# Shaping a nanobody against a bacterial glutaredoxin domain

A phenylalanine beside a proline, the pair flanked by two cysteines, marks this site on the target, a bacterial glutaredoxin domain-containing protein.

Target sequence: MVKLNDGSEVELELFKFDSCPFCVRVLRKIQELGVEGITLRDTMREPGANAELIERGGKRQVPCLFIDGKAMYESGDINAWLQANVAG

Starting nanobody: QWQLVESGGGLVQAGGSLRLSCTASGRIESVEISGWYRQTAGNEREWVAFIERGGTTDYADSVKGRFTISRDNAKNTVYLQMNSLKPEDTAVYYCARFVEQGYTPGGEHYWGQGTPVTVSS

The two are predicted to dock like this:
Amino acid sequence: MVKLNDGSEVELELFKFDSCPFCVRVLRKIQELGVEGITLRDTMREPGANAELIERGGKRQVPCLFIDGKAMYESGDINAWLQANVAG
Amino acid sequence: QWQLVESGGGLVQAGGSLRLSCTASGRIESVEISGWYRQTAGNEREWVAFIERGGTTDYADSVKGRFTISRDNAKNTVYLQMNSLKPEDTAVYYCARFVEQGYTPGGEHYWGQGTPVTVSS
């Protein structure tokens, strides 16, 4: 669970792989903001993760942030959401 | 259709410098990230440096402070300046251009054919 700026808590899952440049953008933003508690899912190393991404999100695109189970795509949108909601 | 052409690789002694170039032959307005990767025999291709459309850069820890990525939009070219080279930097270097929309694992990205760099001790 991750605590948001408004005091609420959400489950955050990020589907990614390490050599994906758009995934690196999100991972760097997470580090910059100091966000802890995000579950990382590696679509290249974790068996079944890519299939799960497609089933739950409807696309095989990474990065994908699940916010309480709702998919958000596009690294720019993900980073804007993080900045707005979990920046201290 | 467009292609990426790398140049500038070769043999260099440790401590030396090389500048790699990657020129695109066509229109690339949808590209959001340009980058350099490298690959050694028996290993997966690893990222080295990225430059975003807006100019933000990032580097792998192993090359930070020694390598500099830059871009000349008028020439449609991305560069990698490699200084203080070590034998560990020996690899085939690939340039790549990425469009996020439609990007998937193993998906929609564009690669050059690679330029070998050998750093002798």

All structures and all gains or losses in binding are computed, and none has been checked by experiment. Numbering runs sequentially along each chain, without an antibody scheme. Every replacement is made in the parent, meaning the best nanobody so far.

## Design 1

What happens with Glu32 to Asp, Ile33 to Leu and Glu100 to Val? The modelled interface deteriorates, and the parent stays. All three original residues touch the target's Phe22, and the binder's Glu100 also hydrogen-bonds to target Ser75. Valine's side chain cannot make such bonds, but the variant has no reliable placement, so the cause stays open.

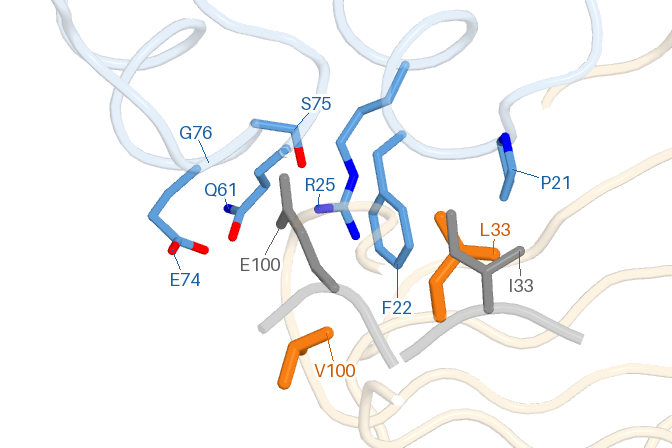
Glu100 to Val and Ile33 to Leu, with old side chains gray, new ones orange, and target residues including Pro21, Phe22 and Ser75 blue. The close-ups each come from a single predicted structure, whose polar contacts are dashed; the description keeps to bonds found in a majority of the models.

## Design 2

How do Ile33 to Tyr, Glu52 to Asp and Tyr103 to Gln fare? Together they are predicted to be harmful. In the parent, Ile33 lies against target Pro21, Phe22 and Arg25, Glu52 pairs with that arginine, and Tyr103 covers target Phe17, Cys20 and Phe22. The model cannot dock the variant convincingly, and any of the three could be responsible.

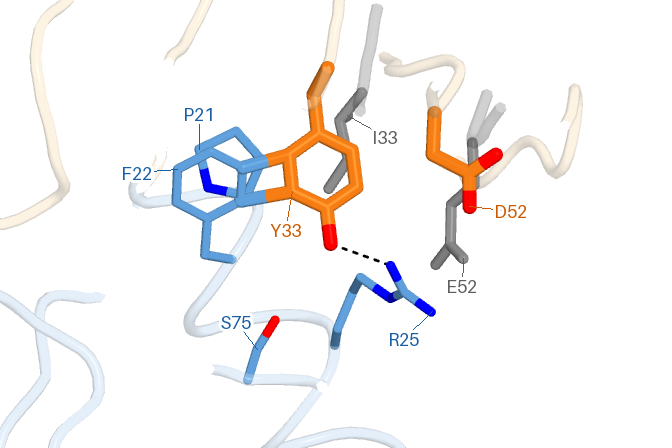
Ile33 to Tyr and Glu52 to Asp beside target Pro21, Phe22 and Arg25.

## Design 3

What does Pro105 to Phe do in CDR3? The modelled interface improves, and this becomes the parent. Both residues contact target Phe17 and Met44, so the larger aromatic ring may simply cover these nonpolar partners more fully.

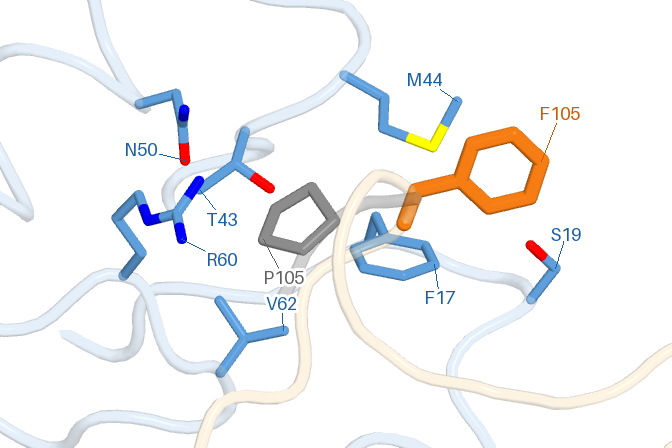
Pro105 to Phe near target Phe17, Met44 and Arg60.

## Design 4

What follows from Glu100 to Tyr? The nanobody is less likely to bind, by the model. The glutamate sits near the like charge of target Glu74, but it also hydrogen-bonds to target Ser75 and, in this parent, forms a salt bridge with target Arg25. With tyrosine the pose is uncertain; removing the charge is apparently not enough.

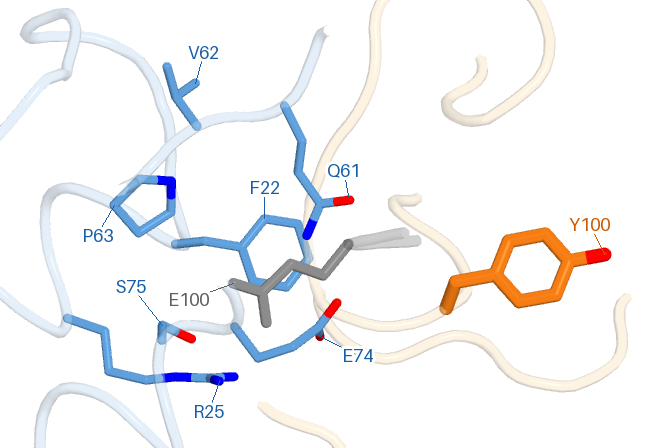
Glu100 to Tyr, overlaid on the parent's pose, near target Phe22, Arg25, Glu74 and Ser75.

## Design 5

What about Glu52 to Tyr, Asp58 to Ser and Glu100 to Phe? The set is predicted to be harmless but no gain, so the parent stays. Salt bridges to target Arg25 and Arg28 disappear, and the binder's Ser58 and Phe100 make only glancing contact. Its Tyr52, however, rests on target Arg25 and hydrogen-bonds to the backbone of target Pro21, while framework Trp47 reaches target Ser19. Gains and losses may cancel.

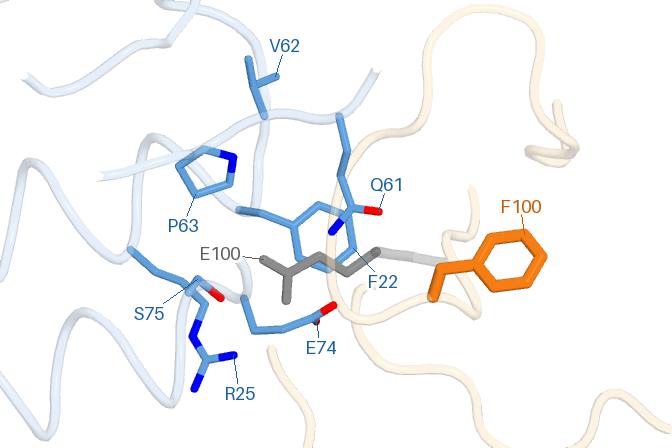
Glu100 to Phe beside target Phe22, Glu74 and Ser75.

## Design 6

How does Glu100 to Gly compare? It is predicted to be helpful and is carried forward. Glycine only grazes target Phe22, while the binder's Glu32 takes up a salt bridge with target Arg25. The repulsion from target Glu74 is gone, but tyrosine removes that too, so glycine's small size or flexibility probably matters.

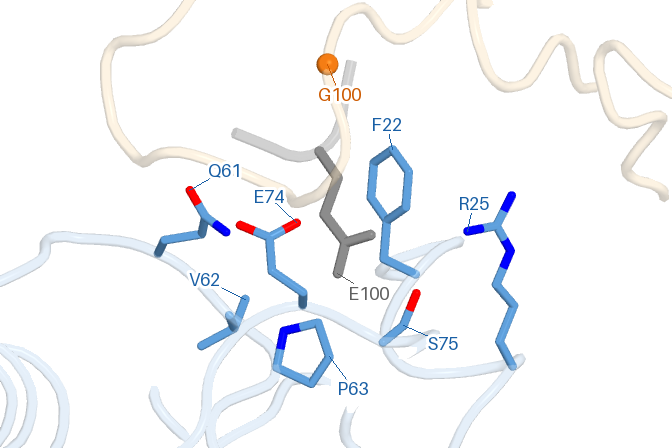
Glu100 to Gly among target Phe22, Arg25, Glu74 and Ser75.

## Design 7

What is the effect of Phe50 to Tyr in CDR2? The modelled interface deteriorates. Phenylalanine contacts target Pro21 and Val24, whereas tyrosine keeps only the valine. The added hydroxyl may sit poorly on this nonpolar patch and shift the ring.

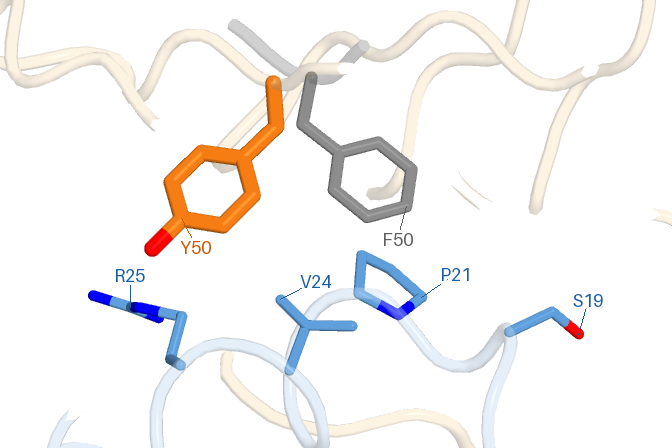
Phe50 to Tyr next to target Pro21 and Val24.

## Design 8

Where do Asp58 to Gly, Gly102 to Tyr and Phe105 to Ile lead? This design is far less likely to bind, by the model. The parent's Asp58 pairs with target Arg28, and its Gly102 skims target Phe22, Gln61 and Val62. Its Phe105 now nestles among target Phe17, Thr43, Asn50, Arg60 and Val62. No dependable pose emerges to show which disruption matters most.

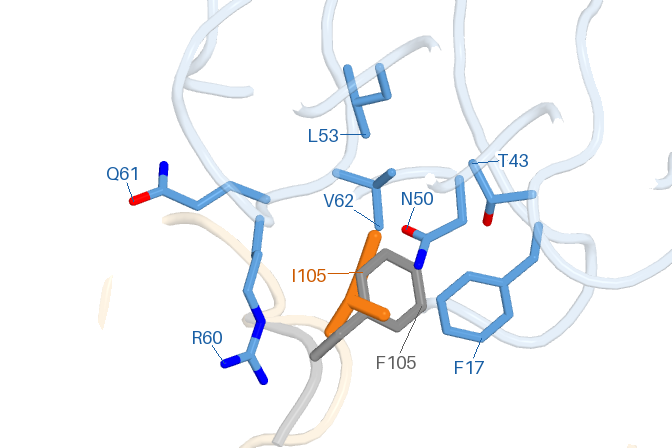
Phe105 to Ile among target Phe17, Thr43, Arg60 and Val62.

## Design 9

How does Phe98 to Met turn out? It is predicted to be harmful. Both side chains touch target Pro21 and Phe22, so the contacts alone do not explain this. A flat, rigid ring plausibly fits those two rings better than a flexible chain does.

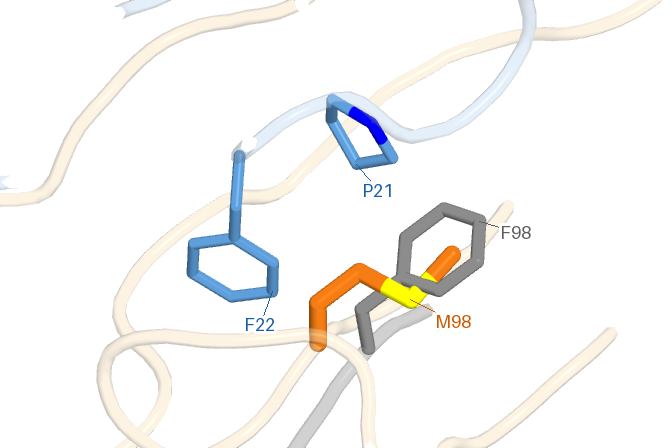
Phe98 to Met facing target Pro21 and Phe22.

## Design 10

And Phe98 to Ile? The modelled interface deteriorates here too. Isoleucine still reaches target Pro21 and Phe22, but the binder's Asp58 loses its packing against target Arg28. Being hydrophobic seems insufficient at position 98.

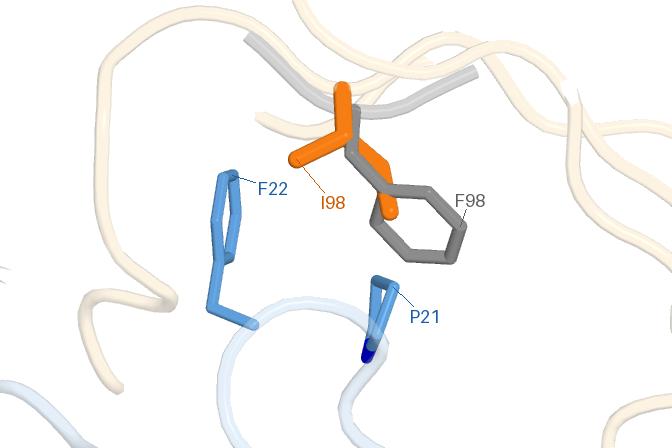
Phe98 to Ile facing target Pro21 and Phe22.

## Design 11

What comes of Asp58 to Ala, Tyr59 to Met and Phe98 to Ile? The combination is predicted to be very harmful. The parent holds target Arg28 through Asp58's charge and Tyr59's backbone, and the variant cannot be placed with confidence. Isoleucine is already unfavorable alone, so the two CDR2 replacements may add to its cost, in unknown shares.

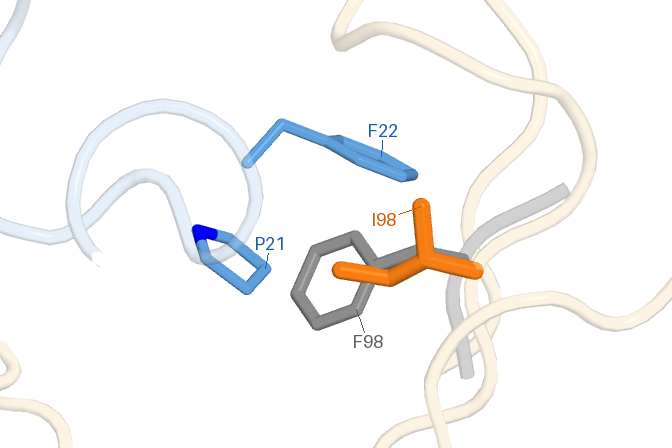
Phe98 to Ile with target Pro21 and Phe22.

## Design 12

What do Glu32 to Tyr, Gly100 to Val and Thr104 to Gln bring? The modelled interface deteriorates sharply. The binder gives up Glu32's salt bridge to target Arg25, regains bulk at position 100, and loses the threonine that hydrogen-bonds to target Gln61. Its pose is unreliable, and these effects cannot be separated.

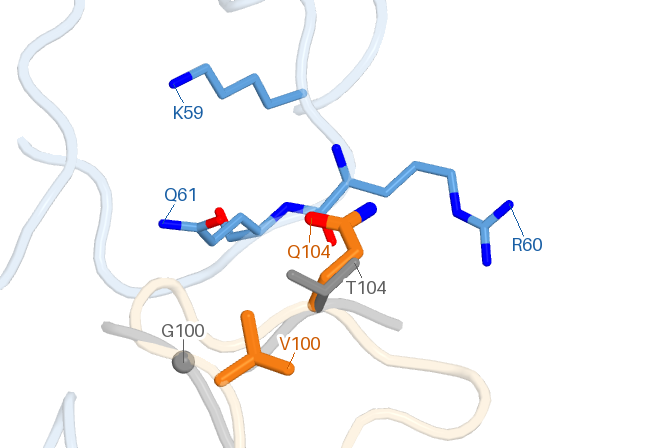
Thr104 to Gln and Gly100 to Val, overlaid on the parent's pose, with target Lys59, Arg60 and Gln61.

## Design 13

What happens with Asp58 to Tyr? The nanobody is more likely to bind, by the model, and becomes the parent. The salt bridge to target Arg28 goes, but tyrosine spreads across target Val24, Arg25 and Arg28, and framework Trp47 now meets that last arginine too. Arginine offers a long stem and a flat tip, so broad aromatic packing may outweigh one charge pair. The binder's Phe105 meanwhile loses touch with target Asn50.

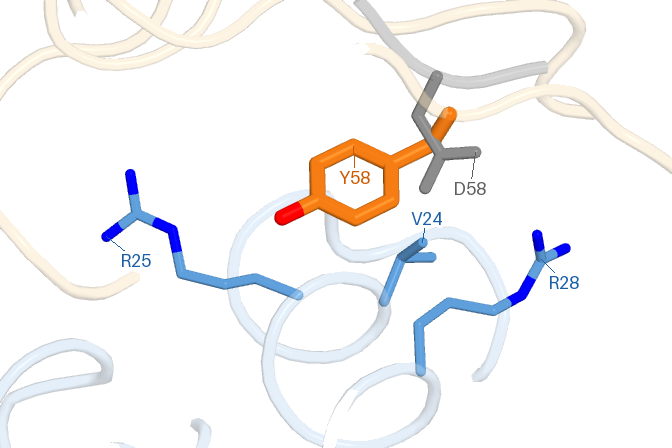
Asp58 to Tyr along target Val24, Arg25 and Arg28.

## Design 14

How do Gln101 to Gly, Thr104 to Val and Phe105 to Pro fare? The modelled interface improves, and all three are carried forward. Glycine sheds glutamine's side-chain bonds, but its backbone hydrogen-bonds to target Glu74 and Ser75. Valine settles against target Gln61, which threonine only brushes in this parent. Proline keeps phenylalanine's one remaining packing partner, target Arg60, and the binder's Tyr103 gains target Val62.

No single replacement earns the credit. The return of proline suggests that phenylalanine's earlier advantage depends on the surrounding loop.

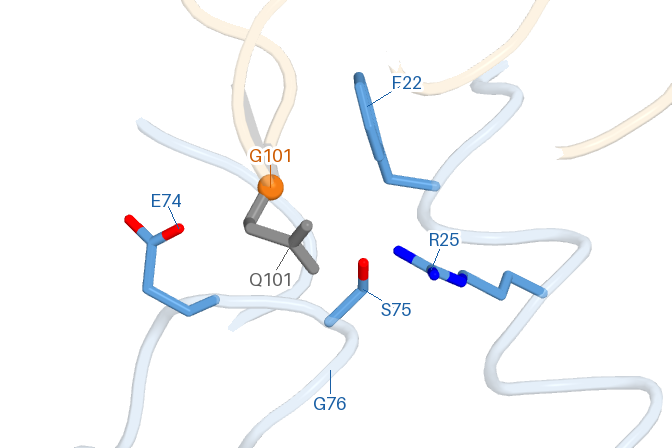
Gln101 to Gly near target Arg25, Glu74, Ser75 and Gly76.

## Design 15

What does Phe98 to Ser do? It makes the design far less likely to bind, by the model. Serine retains contact with target Phe22 but loses target Pro21. A small polar side chain probably leaves this nonpolar pair poorly covered, which would explain a greater cost than with methionine or isoleucine.

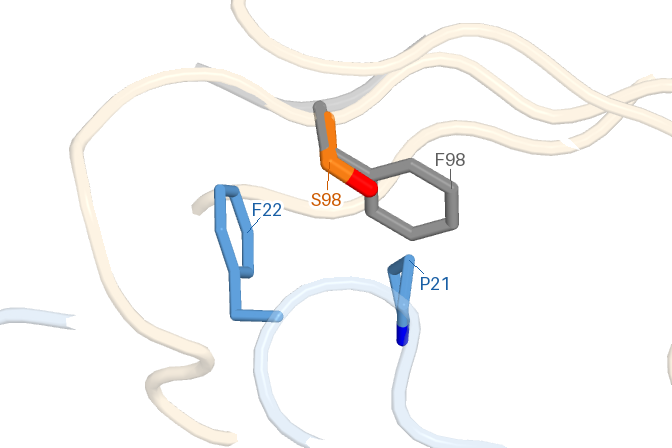
Phe98 to Ser opposite target Pro21 and Phe22.

## Design 16

What follows from Gly102 to Tyr alone? It is predicted to be harmful. Glycine lies lightly against target Phe22, Gln61, Val62, Pro63 and Glu74. Tyrosine presses on target Gln61 and Glu74, and framework Tyr37 gains packing with target Ser19, but the binder's Glu52 loses packing with target Arg25. The extra bulk may nudge the nanobody out of its preferred seat.

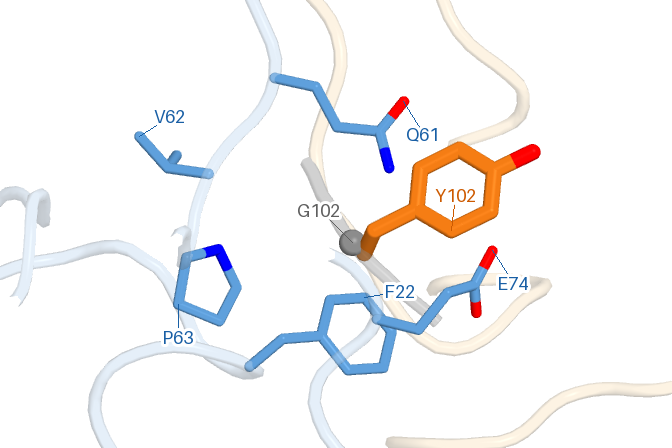
Gly102 to Tyr amid target Phe22, Gln61 and Glu74.

## Design 17

What if Ile33 to Leu and Phe50 to Met accompany Gly102 to Tyr? The modelled interface deteriorates greatly. Leucine still meets target Pro21 and Phe22, methionine still meets target Pro21 and Val24, and tyrosine behaves as before. The binder's Tyr58, though, slips off target Val24. The cost exceeds that of tyrosine alone, suggesting that shape matters at position 33, position 50 or both.

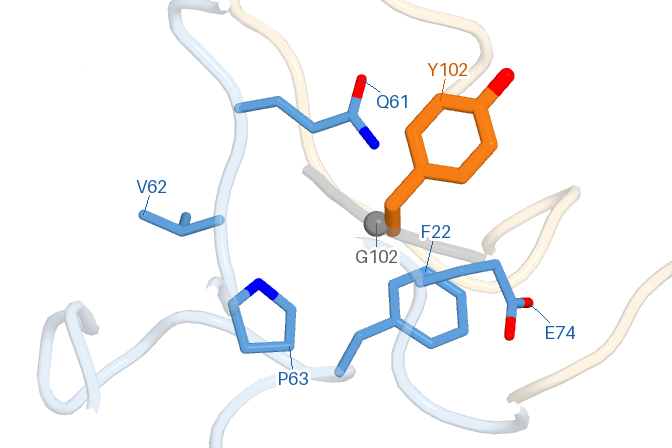
Gly102 to Tyr with target Gln61, Val62, Pro63 and Glu74.

## Design 18

How does Gly101 to Gln compare? The modelled interface is essentially unchanged, and the parent keeps glycine. Glutamine restores hydrogen bonds to target Arg25, Ser75 and Gly76, yet both residues pair backbone to backbone with that serine, which may be what counts. Design 14's gain therefore probably comes from position 104, position 105 or both.

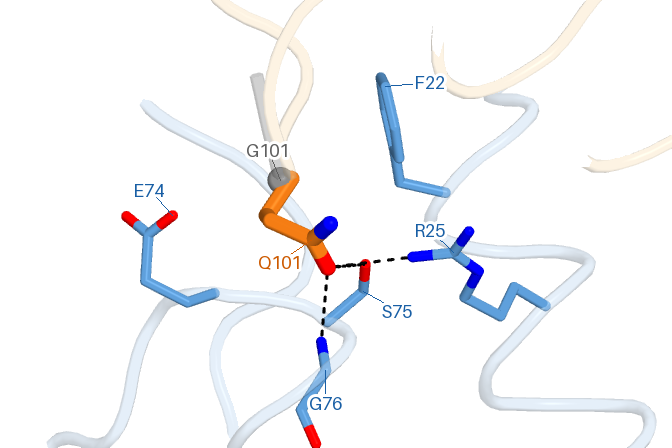
Gly101 to Gln near target Arg25, Ser75 and Gly76.

## Design 19

What comes of Val99 to Arg, Gly100 to Trp and Val104 to Lys? The result is less likely to bind, by the model. Binder positions 99 and 100 still hardly reach target Phe22, lysine keeps the contact with target Gln61, and the binder's Tyr103 loses its packing on target Val62. The added bulk and charge find no new partners and may distort the loop.

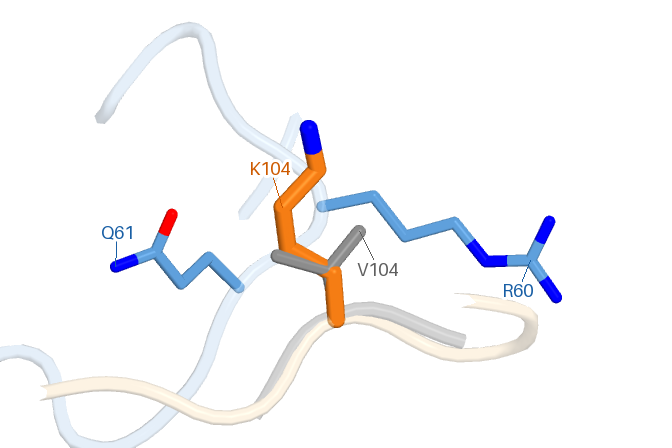
Val104 to Lys beside target Arg60 and Gln61.

## The best design and what the target wants

Design 14 is the best overall, with a confidently predicted interface, and by the model it is far more likely to bind than the start. It carries Asp58 to Tyr, Glu100 to Gly, Gln101 to Gly and Thr104 to Val.

Final nanobody: QWQLVESGGGLVQAGGSLRLSCTASGRIESVEISGWYRQTAGNEREWVAFIERGGTTYYADSVKGRFTISRDNAKNTVYLQMNSLKPEDTAVYYCARFVGGGYVPGGEHYWGQGTPVTVSS

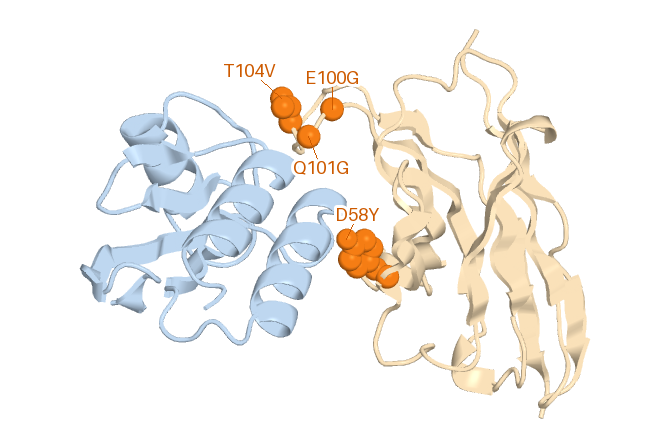
The whole final complex, with the target pale blue, the binder pale orange, and side chains that differ from the start as orange spheres.

The predictions favor a close nonpolar cover over target Pro21, Phe22 and Val24, supplied by the binder's Ile33, Phe50 and Phe98. Along the same helix, they favor tyrosine at binder position 58, which joins Trp47 and the backbone of Tyr59 around target Arg28. The binder's acidic Glu32 and Glu52 pair with target Arg25, and its Tyr37 hydrogen-bonds to the backbone of target Ser19.

In CDR3, they favor glycine at 100 and 102, and accept glycine or glutamine at 101, where the backbone bonds to target Ser75. The binder's Tyr103 covers target Phe17, Cys20 and Val62, while its Val104 and Pro105 rest on target Gln61 and Arg60.

The predictions argue against losing the aromatic ring at binder position 98, adding a hydroxyl at 50, or putting bulky side chains at 100 and 102.